# Side-chain changes at a nanobody interface with cutinase

The target is cutinase from Botryosphaeriaceae: MKTAAFASAIFASLSLGSPIELEVRGPEAVAALEARQFTGTGVTANELKNGPCKPVTYIFARGSTELGNLGQTVGPALADQLRSQFDVAVQGVDYPAGLTTNFFGGSLVGISEMRDMFNLAASKCPDTIIVGGGYSQGAALTHRSVEDISASVRDKIAGIVTFGDTYNLQSGGRIEGLPQEKLKIICNTGDLVCSGTLVIAAPHLDYVRRVPEAASFLAQRINAAQQ

The starting nanobody, numbered sequentially along its chain, is: QVQLQESGGGLVQAGGSLRLSCAASGRTFSVLRMAWFRQTPGKEREFVAAITWNGGETLYADSVKGRLTISRGNAKNTVSLQMNVLKPDDTAVYYCAAFVYSGGRFRDYWGQGTQVTVSS

The two are predicted to dock like this:
């Protein structure tokens, strides 16, 4: 394990024996550190940008202050489960994921970056089956990006899953232009962000356990798209 | 469309106070959040304060904490920024922003801005 150092409450001893810097950037980042211990996929993935086309492309927007472009919890965990069933190109979304941008559902740059990843999947890899999603601020980003891409690119999306979705209430559980069977919004009981607040309660930090449910949904959508 | 109208800007002496207001109007929309940003010539627009419509959570830039207070106004879809102990560095055009759900989409709207000038 390259950087997941085993020595401390923080894992990556980064460079031989160096202690992991435990820099807490927000509640999602704290949960990310604990959850990383259970996944093999790292915090950054650029397999769509930098690698060959694969039959399935998975595009994911991480939560606020999570590391890398894929994050440390839901993003990698879902990637691992999809890889167990499919040959997948995993792509994180390069956006700031800041505390300020959380108030605004992501930055305009972030929305544009996620749209660019959907557009890239469609143009670079015309036969790929596209799935995607986001956690927390990344869920808001996913709403804004998917509703704003062209209908032809959106039609290539087989499924979208969101976790701790800060836009769930206002959207009525919908993304404009995306058929309802292609969308699954996962909101833990007691997660106040799903009711239109930005209050972070314990259920908001407990989505890794919902990853198998999301993977099952996306697998069903991928299989449907292959027919 | 949603339109935002700021008011309350002006000239004030250092140490003084000013209250900005912003009202969002338009056809069928619901506000998720409203915010204040500011900009000085030659610089990027910077965040000042924000408030959520559900729950009333607030966030402030470090440079304004304890001096500026964002709150919902009495009128529908209105936000206020109470600005106390003003410094010359607070001189800027202040922009209101609203993040709304309208027509099945999440959209950002911005006001035209109101000038605040703090003289020493």
């Amino acid at each position: 394990m390259k950087t997941a150092a085993f020595a401390s409450a923080i894992f990556a001893s980064l460079s031989l024996g160096s202690p992991i810097e435990l820099e807490v950037r927000g509640p999602e980042a704290v949960a990310a550190l604990e959850a990383r211990q259970f996944t093999g996929t790292g915090v950054t993935a650029n397999e769509l940008k930098n690698g060959p086309c694969k039959p399935v492309t998975y595009i994911f927007a991480r939560g606020s202050t999570e590391l890398g472009n894929l994050g440390q919890t839901v993003g990698p965990a879902l990637a691992d489960q999809l890889r167990s069933q499919f040959d997948v190109a995993v792509q994180g979304v390069d956006y700031p994921a800041g505390l300020t941008t959380n108030f605004f559902g992501g930055s305009l740059v972030g929305i544009s970056e996620m749209r660019d990843m959907f557009n890239l999947a469609a143009s670079k890899c015309p036969d790929t089956i596209i799935v995607g999603g986001g956690y927390s601020q990344g869920a808001a980003l996913t709403h804004r990006s998917v509703e704003d891409i062209s209908a032809s690119v959106r039609d290539k999306i087989a499924g979208i899953v969101t976790f701790g979705d800060t836009y769930n209430l206002q959207s009525g559980g919908r993304i404009e232009g995306l058929p309802q069977e292609k969308l699954k919004i996962i909101c833990n009981t007691g997660d106040l962000v799903c009711s239109g607040t930005l209050v972070i309660a314990a259920p908001h930090l407990d989505y890794v356990r919902r990853v198998p449910e999301a993977a099952s949904f996306l697998a069903q959508r991928i299989n449907a798209a292959q027919q | 469309q949603v339109q935002l109208q700021e008011s309350g800007g002006g000239l004030v002496q250092a140490g003084g106070s000013l209250r900005l207001s912003c009202a969002a109007s338009g056809r069928t929309f619901s506000v998720l959040r409203m915010a204040w940003f500011r900009q000085t010539p030659g610089k990027e627009r910077e965040f000042v304060a924000a408030i959520t419509w559900n729950g009333g959570e607030t966030l402030y830039a470090d440079s304004v904490k304890g001096r500026l207070t964002i709150s919902r106004g009495n009128a529908k879809n209105t936000v206020s920024l109470q600005m106390n102990v003003l410094k010359p560095d607070d001189t800027a055009v202040y922009y209101c922003a609203a993040f709304v759900y309208s027509g099945g989409r999440f959209r950002d709207y911005w006001g035209q801005g109101t000038q605040v000038t703090v003289s020493s």

Every structure and outcome described here is a model's prediction, and none comes from experiment.

## CDR1 and the surface around target F103

The first trial, R33Y+I51V, has a strongly negative effect on predicted binding. In the starting design, binder R33 hydrogen-bonds to the backbone of target F103 and rests against target F103 and L198, while I51 in CDR2 only grazes F103. The variant cannot be placed reliably on the target. A rigid tyrosine ring may fit poorly where arginine can bend, but either change could be responsible.

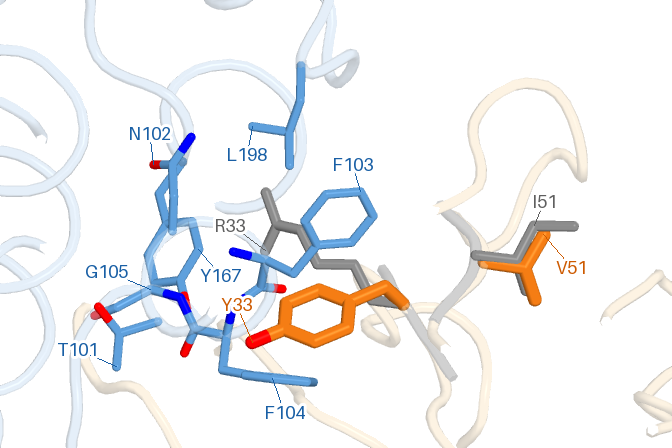
R33Y+I51V overlaid on the earlier pose near target F103, F104 and L198, with old side chains gray, new ones orange and target residues blue. In every panel, a dashed line is a polar contact in that particular model; some don't hold up in repeat predictions, and the text doesn't count them.

After L32V+R33K, the predicted affinity is lower than that of the starting design. Binder L32 touches target Y167 and Q170, whereas the shorter valine reaches only Q170. Lysine stays against target F103 but loses the backbone hydrogen bond and the contact with L198. Binder F99 also shifts from target F104 to Y167. Both changes look conservative, yet each gives up contacts, which may explain the decline.

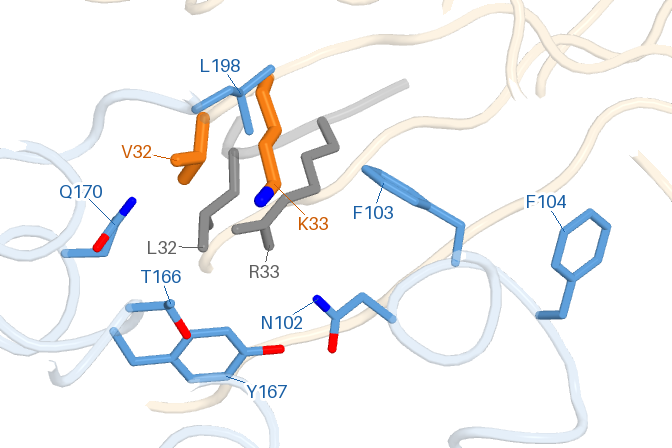
L32V+R33K beside target F103, Y167, Q170 and L198.

## The hydrophobic patches and their borders

One would expect T58I+F106Y to bind much more weakly than the starting design. Binder T58 hardly meets the target, but F106 in CDR3 nestles among target H143, R144, Y167, Q170 and S171, and its backbone hydrogen-bonds to E147. No dependable binding geometry emerges. This site between helices may lack room for an added hydroxyl, although T58I could also contribute.

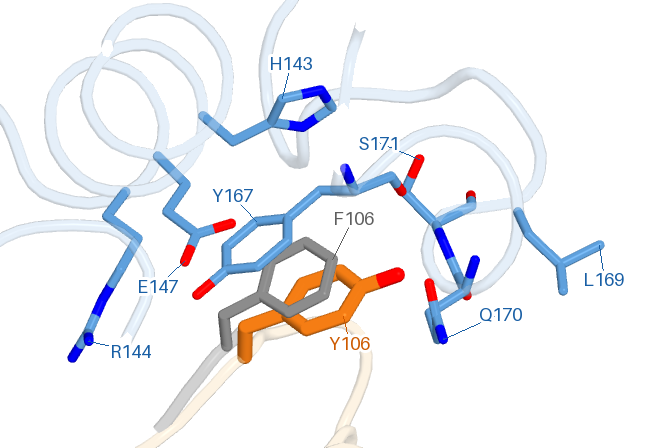
F106Y overlaid on the earlier pose among target H143, R144, Y167 and Q170.

The A50L+R105Y variant looks, in the prediction, like a far worse binder than the starting design. Binder A50 originally lies against target F103 and F104, and R105 contacts target E147 and hydrogen-bonds to its backbone. The new contacts are uncertain, but leucine plausibly crowds the aromatic rings that alanine's methyl group accommodates.

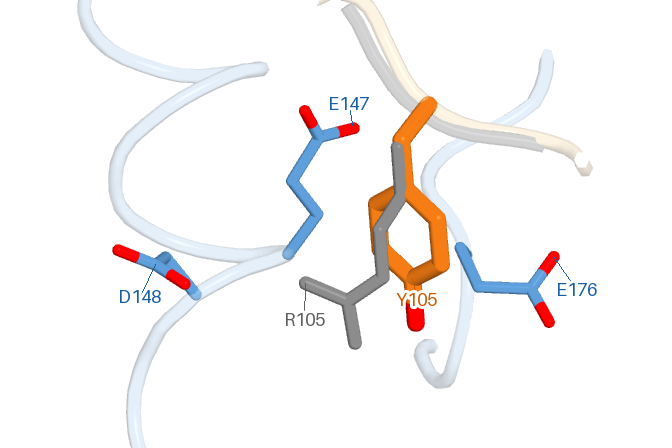
R105Y superimposed on the earlier pose near target E147, D148 and E176.

The computed effect of A35S+I51V on binding is sharply negative. Binder A35 in CDR1 offers target F104 a small nonpolar surface, and a serine hydroxyl could be costly to bury there. However, the variant has no trustworthy placement, and it shares I51V with the first trial, so the valine may be at fault.

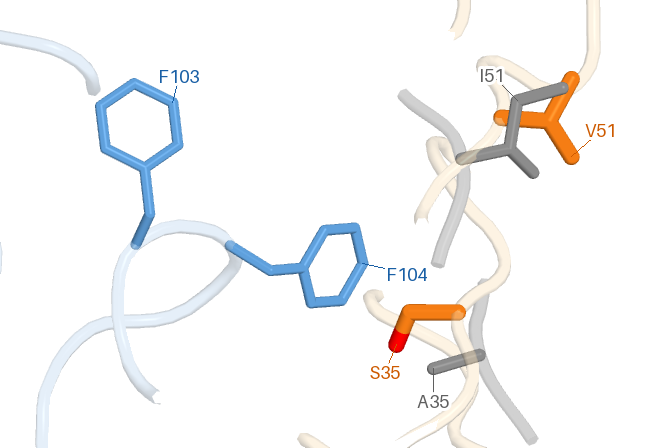
A35S+I51V beside target F103 and F104.

After Y101F+F106N, the modelled affinity is far lower. Binder Y101, which leans on target Q170 and S171, loses its hydroxyl, while F106 trades its ring for a small polar amide. The model finds no convincing complex. Loss of the ring's broad packing seems the likelier cause, though the changes are not separated.

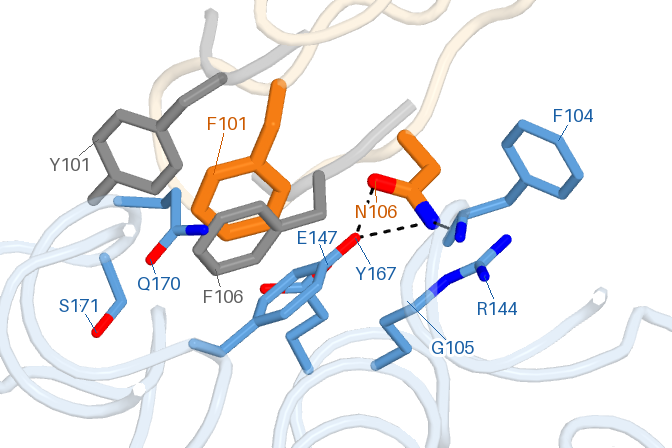
Y101F+F106N near target R144, Y167, Q170 and S171.

Compared with the starting design, still the best design so far, L32V+E57Y is expected to bind far more weakly. Binder E57 in CDR2 runs along the target loop from T197 to V199, hydrogen-bonding to the backbone of L198 and V199. The variant's position is unresolved. Tyrosine probably cannot reproduce the carboxylate's bonds, and L32V may again shorten the reach toward target Y167.

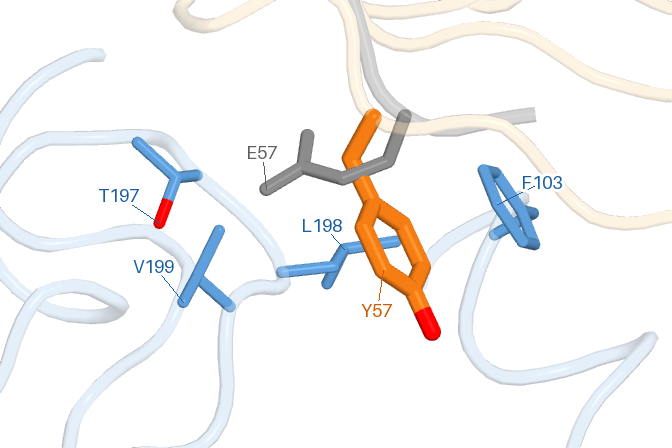
E57Y beside target T197, L198 and V199.

L59Y+F106Y looks like a much poorer binder in the model. Binder L59 originally sits against target T100 and F103, so both changes add bulk and a hydroxyl to established nonpolar contacts. No reliable pose results. A second setback involving F106Y fits the idea of a tight site, without isolating that change.

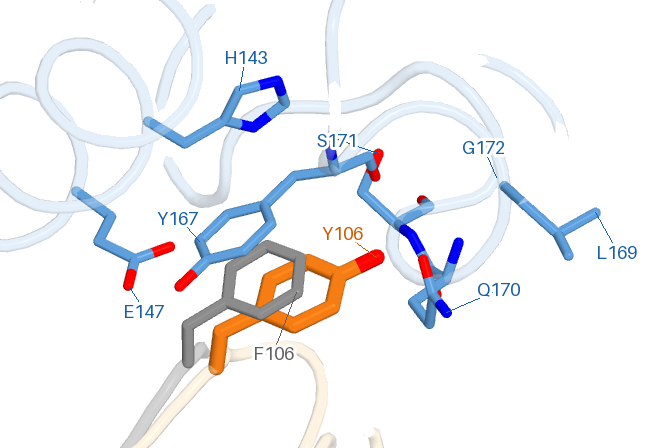
F106Y laid onto the earlier pose near target H143, Y167, Q170 and S171.

## The polar contacts near target E147 and G196

The effect of I51T+R105E on predicted binding is strongly negative. Replacing binder R105 with glutamate would put a negative charge beside target E147, so repulsion is a reasonable inference, though there is no credible complex to confirm it. Threonine also makes binder position 51 more polar, which might disturb the nanobody's own packing.

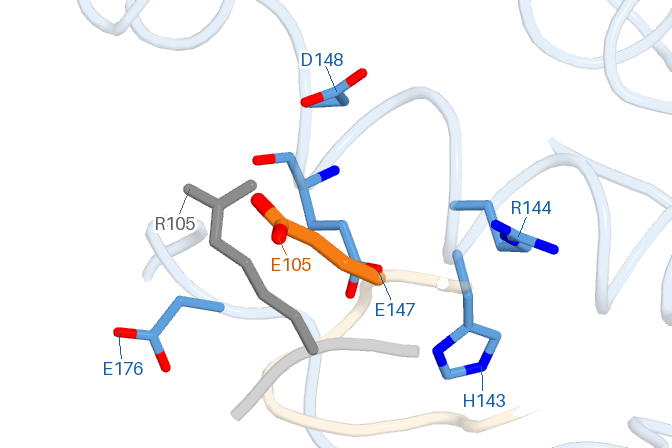
R105E overlaid on the earlier pose near target E147, D148 and E176.

After N54H+F106M, the computed affinity is much lower. Binder N54 originally hydrogen-bonds to the backbone of target S195 and touches G196. Where the variant would sit is unclear. Histidine may miss that bond, and flexible methionine, although hydrophobic, may be a poor substitute for the flat ring of binder F106.

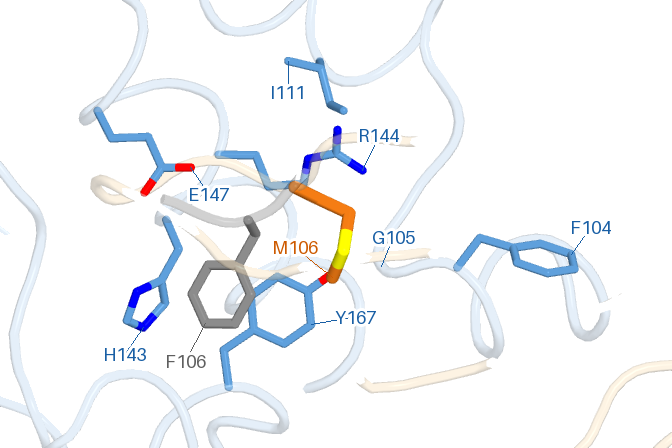
F106M superimposed on the earlier pose near target H143, R144, E147 and Y167.

One would expect N54Y+R105Y to bind more weakly than the starting design, which remains the best design so far. Binder Y54 contacts target L169, Q170 and G196, and Y105 contacts target E147 and E176. Binder R107 also gains salt bridges to target E147 and D148. Yet the hydrogen bonds to the target backbone at S195 and E147 disappear, and the new contacts apparently do not compensate. Since R105Y permits a defined complex here, A50L becomes the stronger suspect in their earlier pairing.

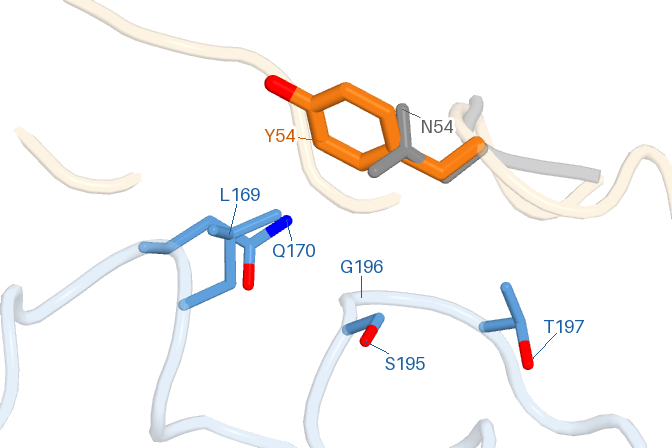
N54Y beside target L169, Q170, S195 and G196.

## The aromatic surface from target F103 to Y167

The R33A+I51L variant looks like a better binder than the starting design in the prediction, and it becomes the best design so far. Alanine gives up arginine's hydrogen bond to target F103 and its contact with L198, leaving binder A33 and L51 only brushing F103. The contacts do not explain the gain. Removing a long, charged side chain from a hydrophobic surface may help, consistent with the poorer lysine and tyrosine variants, but I51L could matter too.

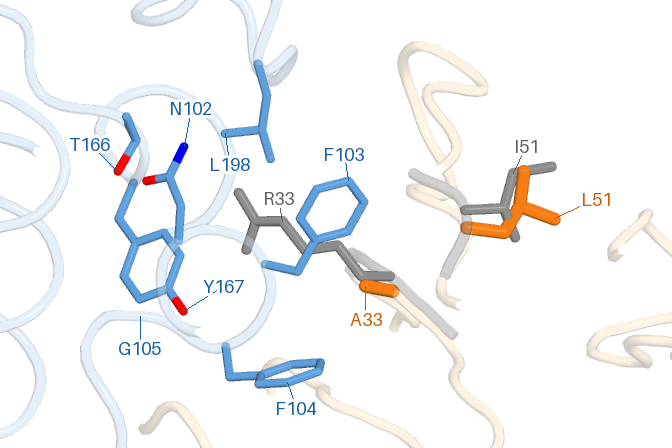
R33A+I51L near target F103, F104, Y167 and L198.

Added to that design, T52S+F99L has a strongly positive effect on predicted binding, and both changes are carried forward. Binder S52 keeps threonine's contacts with target F103 and L198. Binder L99 retains the contact with target F104 and also reaches Y167. Nearby, binder A33 settles against target F103 and binder A97 against F104, while binder F37 loses touch with F104 and binder E57 loses its hydrogen bond to target L198. The smaller side chains may let the target's rings seat more snugly, although the credit belongs to the pair.

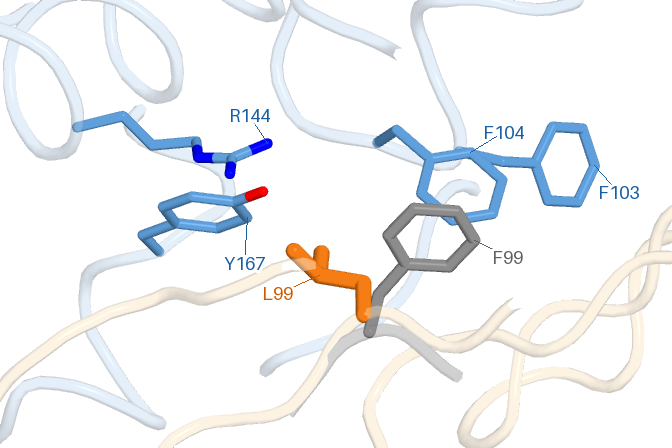
F99L among target F103, F104, R144 and Y167.

After A50Y+Y101N, the predicted affinity is far below that of this new best design so far. Binder A50 lies against target F103, where tyrosine, like leucine earlier, is probably too large. Asparagine at binder position 101 also removes the ring that meets target Q170 and S171. The variant's placement is too uncertain to distinguish these explanations.

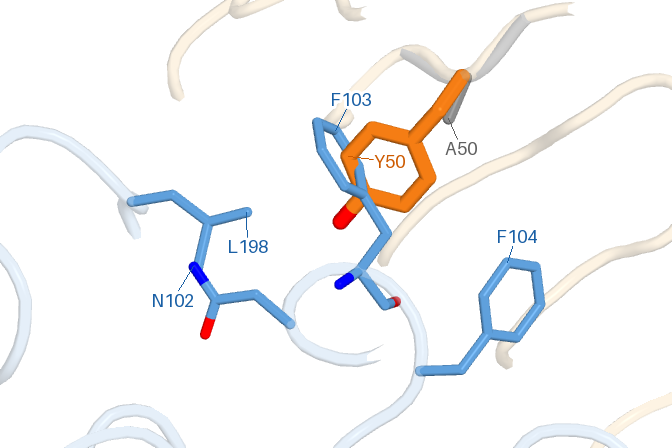
A50Y overlaid on the earlier pose near target F103, F104 and L198.

Y101R+F106L is expected to bind much more weakly than the best design so far. It removes both CDR3 rings that face target Q170 and S171, and yields no dependable complex. As with methionine, the result with leucine suggests that hydrophobicity alone is insufficient at binder position 106, though the new charge at 101 may also be harmful.

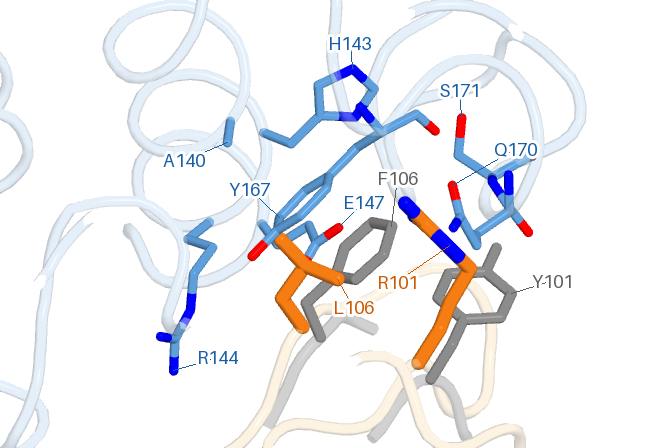
Y101R+F106L laid onto the earlier pose near target H143, R144, Q170 and S171.

The A35F+L59Q variant looks, as modelled, like a far worse binder than the best design so far. Before the change, binder A35 touches target F104, and binder L59 spans target L99, T100 and F103. The new contacts cannot be assigned with confidence. Phenylalanine may take space that target F104 needs, while glutamine brings a polar group to a largely nonpolar patch.

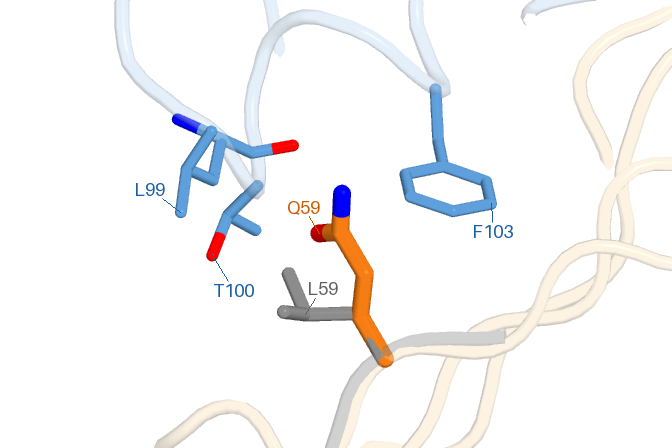
L59Q superimposed on the earlier pose beside target L99, T100 and F103.

## The interface as a whole

The best design overall carries R33A+I51L+T52S+F99L and is predicted to bind far better than the start, with a confidently modelled interface: QVQLQESGGGLVQAGGSLRLSCAASGRTFSVLAMAWFRQTPGKEREFVAALSWNGGETLYADSVKGRLTISRGNAKNTVSLQMNVLKPDDTAVYYCAALVYSGGRFRDYWGQGTQVTVSS

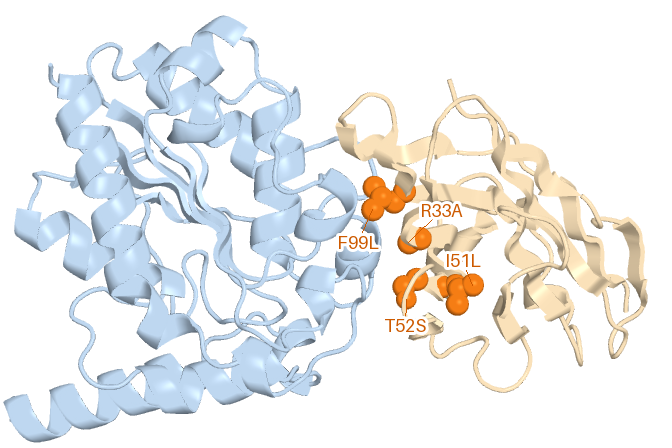
The whole final complex, with the target pale blue, the binder pale orange and the side chains of R33A+I51L+T52S+F99L as orange spheres.

The predictions favor a compact, mostly nonpolar surface around target F103 and F104: alanine at binder positions 33, 35, 50 and 97, serine at 52, and leucine at 59 and 99. Leucine also does best among the residues tried at binder position 51, despite little target contact. Against the target helices bearing H143, R144, Y167, Q170 and S171, they favor keeping binder F106 and Y101 as they are, with L32 alongside. The preferred polar contacts join binder N54 to the backbone of target G196, binder R105 to the backbone of target E147, and binder D108 to target R144, while binder E57 lies along target L198 and V199.

Because every trial pairs changes, the lessons for single positions remain inferences. On the binder, the predictions argue against bulk at 35 or 50, long or large side chains at 33, added polarity at 35 or 59, aromatic replacements at 54 or 57, a negative charge at 105, and every tested substitute for F106.